User: The target is urease subunit gamma.

Target sequence: MNLTPREKDKLLISLAAIVARGRLERGVKLNHPEAVALISDFVVEGAREGRSVADLMQAGAHVVRAENCMEGVPEMLHSVQVEATFPDGTKLVTVHHPIR

Starting binder: SDGFSPDDRRLQRALKRVLREFKNEFRAEGISRAESVDFFISVGRLLASLLHGPDFVATPAIMAEIARLAEGLVKADDDSGIDAFLRYTFAVQ

Predicted structure:
């Protein structure tokens, strides 16, 4: 059995989110990849729990606050696109302007 | 003392649990040794980049050491390989 690229991406997102969470808990401002990781992990986990695409698109914009990011990160991150597996299939979730 | 801060040690413990789970799942699912090593090389590259910031450069020497440690991680029957892998990625550069 071999890991598919999508399975690898999901596992790597999970690891990146652990690192990002550790930084956030210490009060260190998040950089771009850390913010993306936290938002992406939220979407992937929410999909597994059966939350709707519409719900995750809205809730995903409340995962990372601008005050917790390095200067410029909120403005640079226009959207995060996440391919996530829901109970009824794999769907693309896009979180627009995710850092507010 | 290993020279890591309490926060770094806490993060290493959390990552260690997850890496152990991946390793155990790969063995249980019959993922080949070569494919498992490739995954943990990707993990090493990712962790080093995240831990050390945008100025981190994964030189050929660093990638070779990550690869050697990933092989040791997959080979070991205990946590010693995971421990060595995390110590290096946290300390590199």
């Amino acid at each position: 059995m071999n890991l598919t690229p999508r399975e690898k991406d999901k596992l790597l997102i999970s690891l990146a989110a652990i690192v990002a969470r550790g930084r956030l808990e210490r009060g260190v401002k998040l950089n771009h990849p850390e913010a993306v990781a936290l938002i992406s992990d939220f979407v992937v986990e929410g999909a597994r729990e059966g939350r709707s695409v519409a719900d995750l698109m809205q809730a995903g914009a409340h995962v990372v606050r601008a005050e917790n990011c390095m200067e410029g990160v909120p403005e640079m991150l226009h959207s995060v696109q996440v391919e996530a597996t829901f109970p009824d299939g794999t769907k693309l979730v896009t979180v627009h302007h995710p850092i507010r | 003392s290993d020279g890591f801060s309490p926060d770094d040690r806490r993060l290493q413990r959390a990552l260690k649990r997850v890496l152990r789970e991946f390793k155990n799942e790969f063995r249980a699912e019959g993922i080949s040794r070569a494919e498992s090593v490739d995954f943990f090389i990707s993990v090493g590259r990712l962790l080093a980049s995240l831990l050390h910031g945008p100025d981190f450069v994964a030189t050929p020497a660093i990638m070779a050491e990550i690869a050697r440690l990933a092989e040791g991680l997959v080979k070991a029957d205990d946590d010693s390989g995971i421990d060595a892998f995390l110590r290096y990625t946290f300390a590199v550069q």

All structures here are computed models of the binder with its target, so every binding outcome is a prediction rather than a measurement.

Val18, in the binder's first helix, rests against the target's Leu15 and Ile18. Is the p.Val18Ile variant expected to bind less well than the starting design?

Advisor: Yes, much weaker binding is predicted, and the variant has no reliable placement on the target. Isoleucine adds bulk to a side chain already branched next to the backbone, a stiff shape that may fit poorly here. The starting design remains the current lead.

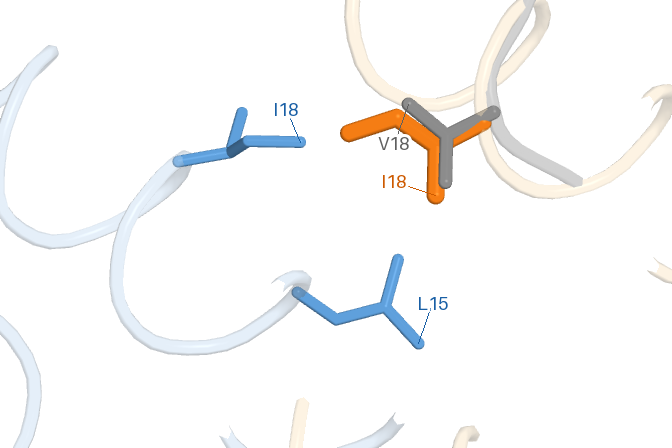
The p.Val18Ile variant is laid onto the earlier design's pose, with the old side chain gray, the new one orange, and target Leu15 and Ile18 blue. Dashes in these pictures mark polar contacts in a single prediction; some don't hold up in repeat predictions, and the text doesn't count them.

User: Binder Ile31, in the loop between the first two helices, contacts the target's Met1, Asn2 and Leu3. What happens to binding in the p.Ile31Lys variant?

Advisor: It likely goes down sharply. No convincing complex emerges, perhaps because a charged lysine is a poor nonpolar cover for the target's N-terminal residues.

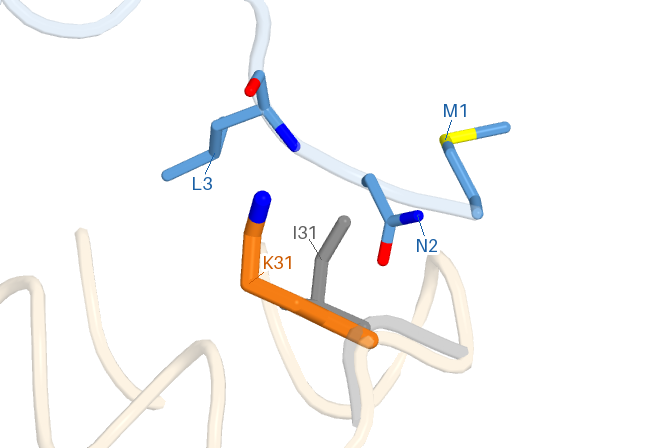
The p.Ile31Lys variant is overlaid on the earlier pose beside target Met1, Asn2 and Leu3.

User: In the binder's second helix, Leu50 touches target Ala16, Val19 and Pro33, and its backbone hydrogen-bonds to target Arg23. Would p.Leu50Tyr leave it binding any differently from the current lead?

Advisor: Yes, far more weakly, according to the prediction. The new contacts are uncertain, but a long, rigid ring with a polar tip may not fit the nonpolar patch that holds leucine.

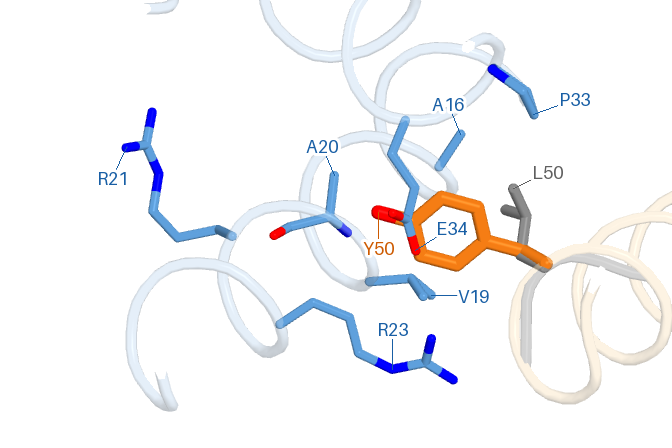
The p.Leu50Tyr variant is overlaid on the earlier pose among target residues including Ala16, Val19, Arg23 and Pro33.

User: Ser32, in the binder's loop, only grazes target Met1 and Asn2. Suppose p.Ser32Glu is introduced. What happens to binding?

Advisor: It probably weakens greatly, with no well-defined bound position. Such faint contacts do not explain the loss. Serine often caps the start of a helix, so the cost may lie in the binder's own shape.

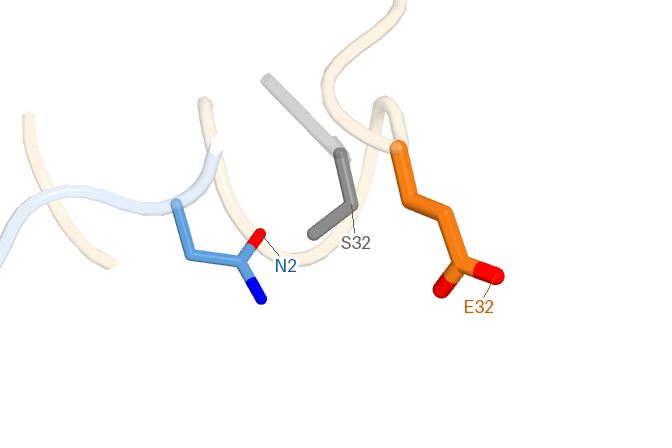
The p.Ser32Glu substitution is shown with target Asn2.

User: Binder Phe22, in the first helix, lies against target Leu11 and Leu15. Is the p.Phe22Tyr variant predicted to bind less well than the current lead?

Advisor: Yes, far weaker binding is expected, and the bound arrangement is uncertain. Tyrosine adds only a hydroxyl, which may be costly to bury against leucines that offer it no polar partner.

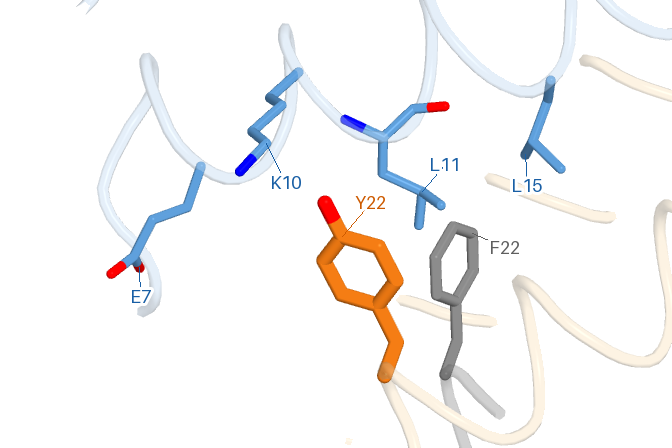
The p.Phe22Tyr substitution is shown with target Glu7, Lys10, Leu11 and Leu15.

User: Glu35, in the binder's second helix, touches target Asn2 and forms a salt bridge with target Lys8. What happens to binding in the p.Glu35Val variant?

Advisor: It likely falls steeply, and the model cannot place the variant with confidence. Valine is short, has no side-chain hydrogen-bonding group and is less suited to helices, any of which could matter here.

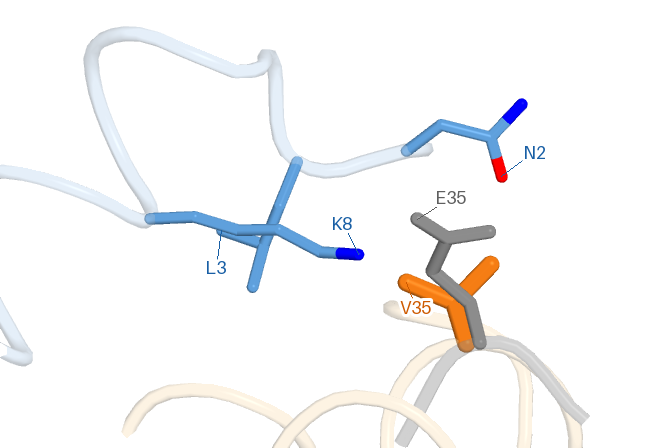
The p.Glu35Val substitution appears with target Asn2, Leu3 and Lys8.

User: Gly30, in the binder's loop, just brushes target Met1. Would p.Gly30Tyr change how the binder holds the target?

Advisor: Yes, it is predicted to bind much more weakly, without a dependable docking position. The slight contact explains little, but glycine permits backbone angles that tyrosine resists, and the loop may need them.

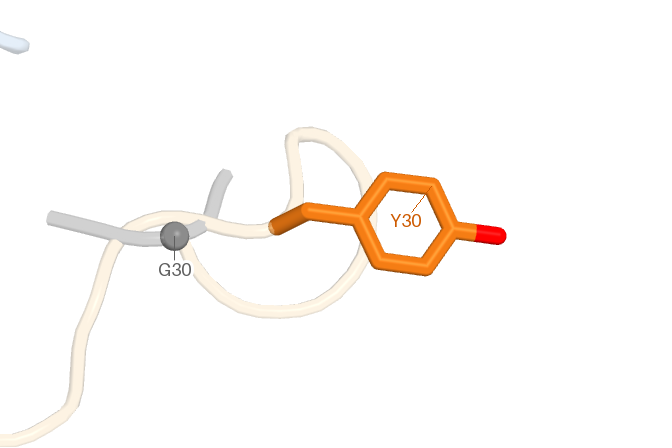
The p.Gly30Tyr substitution is shown with no target residue near enough to draw.

User: Suppose p.Ile31Val is introduced, shortening the binder side chain that covers target Met1, Asn2 and Leu3. What happens to binding?

Advisor: It probably weakens a great deal, and no trustworthy complex results. With lysine and valine both faring badly, this position seems to need isoleucine's reach as well as its nonpolar character.

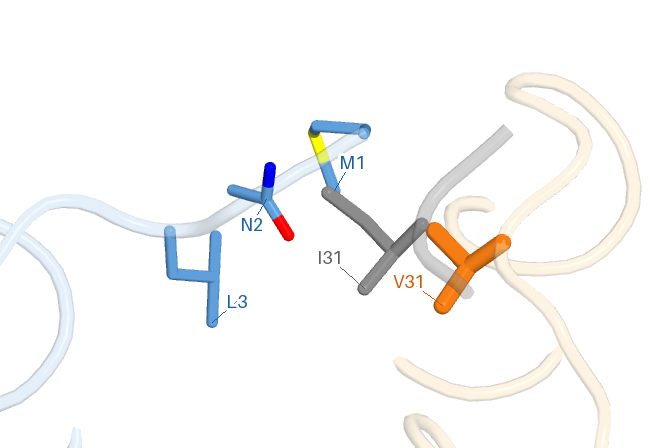
The p.Ile31Val substitution is drawn beside target Met1, Asn2 and Leu3.

User: His52, in the binder's second helix, makes only marginal contact with target Arg23. Is the p.His52Gln variant predicted to bind less well than the current lead?

Advisor: Yes, much weaker binding is expected, and the variant's placement is unresolved. The contacts offer no clear reason for so large an effect.

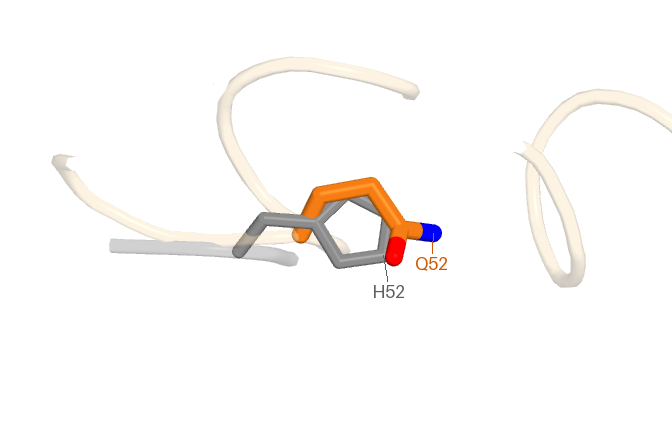
The p.His52Gln substitution appears with no target residue within drawing distance.

User: Phe39, in the same binder helix, sits among target Leu3, Lys8, Leu11 and Leu12. What happens to binding in the p.Phe39Ala variant?

Advisor: It likely drops a long way, with no credible bound arrangement. Removing the ring presumably leaves a hollow where the target's N-terminal segment meets its helix, and alanine is too small to fill it.

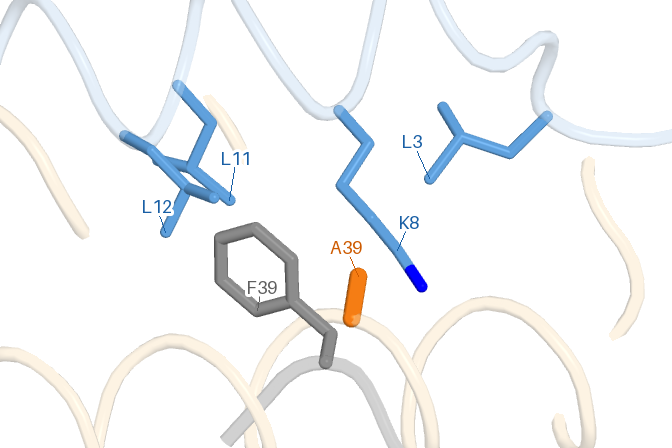
The p.Phe39Ala substitution is shown among target Leu3, Lys8, Leu11 and Leu12.

User: Phe26, in the binder's first helix, leans on target Leu3 and Leu11. Would p.Phe26Ile leave it binding any differently?

Advisor: Yes, more weakly in the prediction, though the loss is smaller than in the earlier trials. The new contacts cannot be assigned reliably. Isoleucine stays nonpolar but may not span both leucines as the ring does.

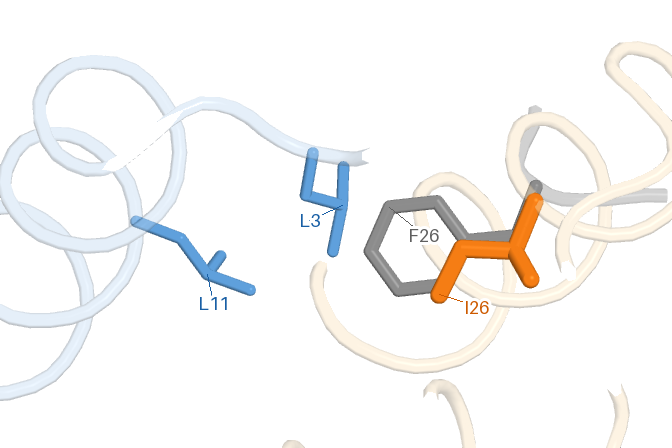
The p.Phe26Ile substitution is drawn with target Leu3 and Leu11.

User: Glu29, at the end of the binder's first helix, scarcely reaches target Met1. Suppose p.Glu29Asp is introduced. What happens to binding?

Advisor: It probably weakens severely, and the complex becomes uncertain. The charge is unchanged, so aspartate's shorter reach or lower helix preference may be responsible. The starting design is still the current lead.

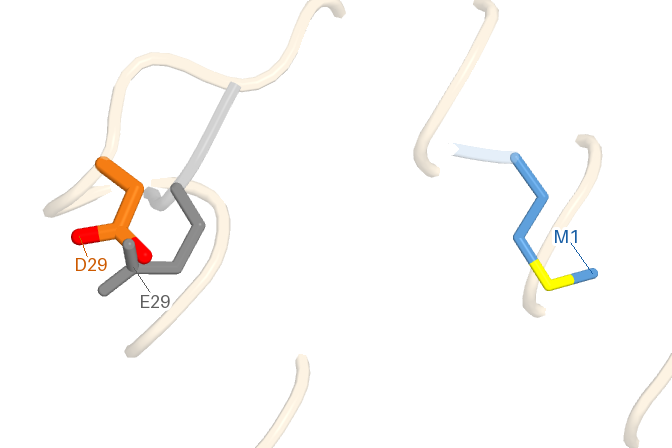
The p.Glu29Asp substitution appears next to target Met1.

User: Back at binder Glu35, which touches target Asn2 and pairs with target Lys8, is the p.Glu35Gln variant expected to bind less well than the current lead?

Advisor: No; better binding is predicted, and this variant becomes the current lead. Gln35 gives up the salt bridge, but touches target Asn2 and Leu3 and hydrogen-bonds to the backbone of that leucine. Binder Ser42 also gains a hydrogen bond to target Lys8. Unlike glutamate or valine, glutamine has a side chain that can donate a hydrogen bond, which may suit the exposed backbone of the target's N-terminus.

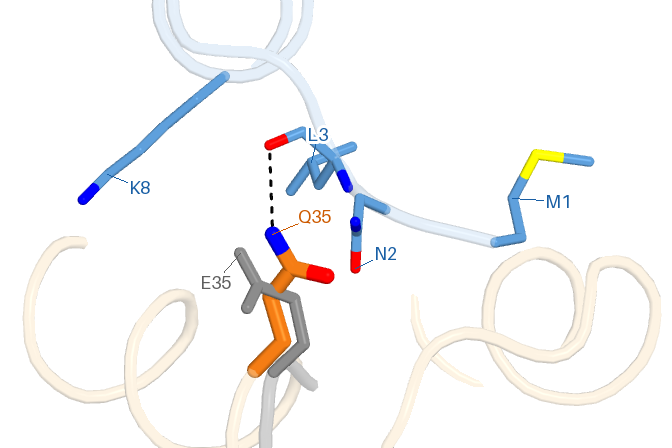
The p.Glu35Gln substitution is shown with target Met1, Asn2, Leu3 and Lys8.

User: With Gln35 carried forward, binder Val18 still meets target Leu15 and Ile18. What happens to binding when p.Val18Phe is added?

Advisor: It likely goes down heavily, with no settled position on the target. As with isoleucine, stiff extra bulk may be hard to accommodate against the target helix.

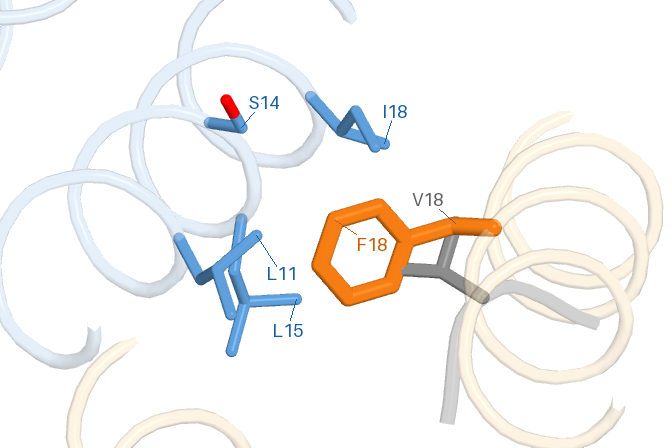
The p.Val18Phe substitution is drawn near target Leu11, Ser14, Leu15 and Ile18.

User: Would p.Phe22Ile, replacing the binder ring that contacts target Leu11 and Leu15, make binding any different from the current lead's?

Advisor: Yes, it is predicted to be stronger, so Ile22 joins Gln35 in the current lead. Ile22 keeps the contact with target Leu11 but not Leu15, while binder Ser42 now rests against target Leu12. A smaller, wholly nonpolar side chain may let the helices settle together better than either phenylalanine or tyrosine allows.

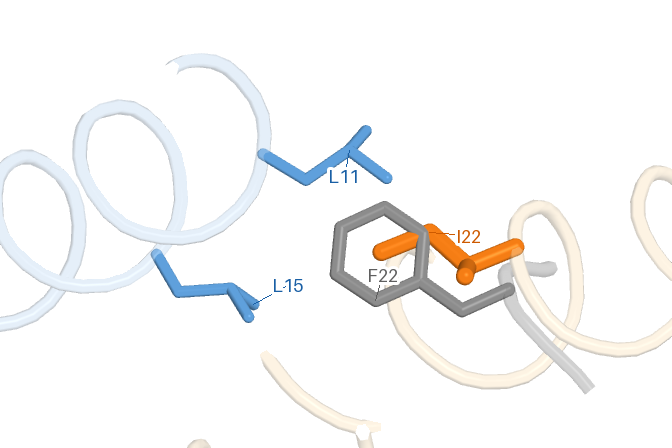
The p.Phe22Ile substitution appears beside target Leu11 and Leu15.

User: Suppose p.Val18Arg is introduced into that binder, where valine faces target Leu15 and Ile18. What happens to its binding?

Advisor: It likely improves, and the substitution is kept. Arg18 retains both contacts and adds a hydrogen bond to target Ser14. Binder Leu15 also picks up contact with target Val19, and binder Ile22 with target Leu15. Arginine's slim, flexible stem can plausibly lie along the nonpolar surface where isoleucine and phenylalanine fit poorly, while its tip reaches a polar partner.

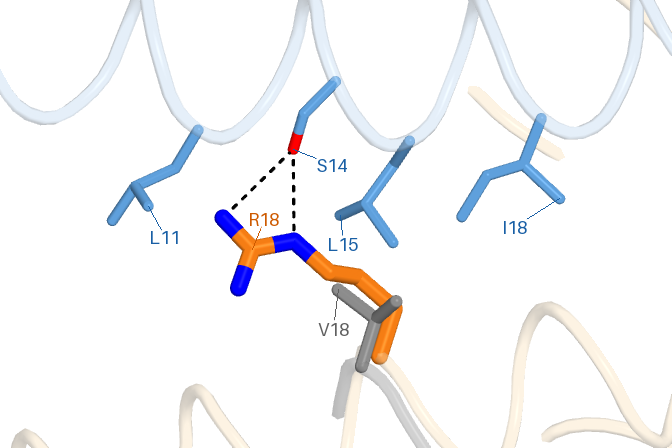
The p.Val18Arg substitution is shown with target Leu11, Ser14, Leu15 and Ile18.

User: Leu19, in the binder's first helix, touches target Leu15. Is the p.Leu19Trp variant expected to bind less well than the current lead?

Advisor: Yes, far weaker binding is predicted. Trp19 still touches target Leu15, but the backbone hydrogen bond from binder Leu51 to target Arg23 is lost. The large ring may shift the binder enough to disturb that distant contact, and Leu19 stays.

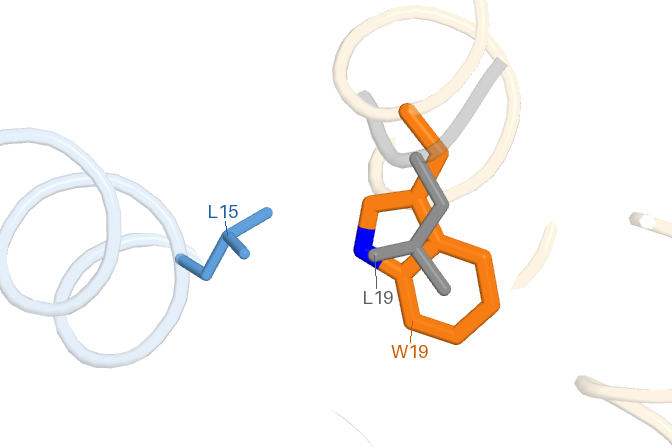
The p.Leu19Trp substitution is drawn against target Leu15.

User: Val43, in the binder's second helix, also contacts target Leu15. What happens to binding in the p.Val43Ala variant?

Advisor: It likely stays put, and the current lead keeps Val43. Ala43 only skims target Leu12 and Leu15, but binder Phe39 gains contact with the latter, which may compensate.

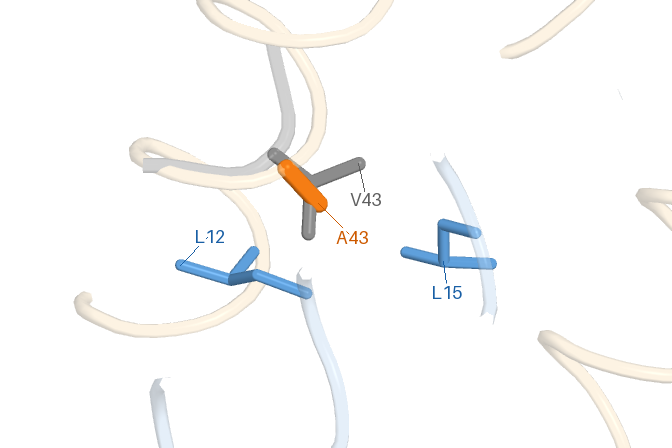
The p.Val43Ala substitution appears with target Leu12 and Leu15.

User: Which design comes out best overall?

Advisor: It is p.Val18Arg/p.Phe22Ile/p.Glu35Gln, which has a confidently modeled interface and is predicted to bind far better than the starting design.

Its sequence: SDGFSPDDRRLQRALKRRLREIKNEFRAEGISRAQSVDFFISVGRLLASLLHGPDFVATPAIMAEIARLAEGLVKADDDSGIDAFLRYTFAVQ

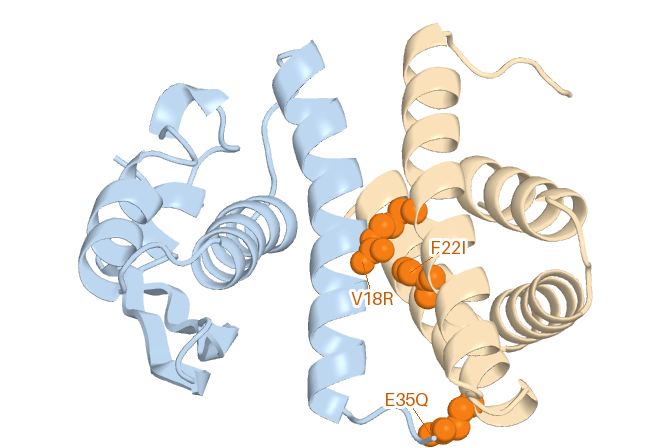
The whole final complex shows the target in pale blue and the binder in pale orange, with side chains that differ from the start as orange spheres.

User: What does this target want from a binder?

Advisor: The predictions favor a closely fitted nonpolar face. Binder Phe26, Ile31 and Phe39 cover the region around target Leu3, and each does worse with a smaller side chain. Around target Leu11 and Leu15, moderate size is preferred, as in binder Leu19 and Ile22, while position 43 tolerates alanine. Binder Leu50 suits the patch at target Ala16, Val19 and Pro33.

Around that face, they favor flexible hydrogen-bonding side chains: binder Gln35 for the backbone of target Leu3, and binder Arg18 for target Ser14. Binder Asp38 and Ser42 engage target Lys8, and binder Asp7 pairs with target Arg26, though no trial tests those positions.

They disfavor stiff bulk at binder positions 18, 19 and 50, tyrosine at 22, lysine at 31 and valine at 35. They also favor keeping binder Glu29, Gly30, Ser32 and His52, since light contact with the target does not make a residue safe to replace.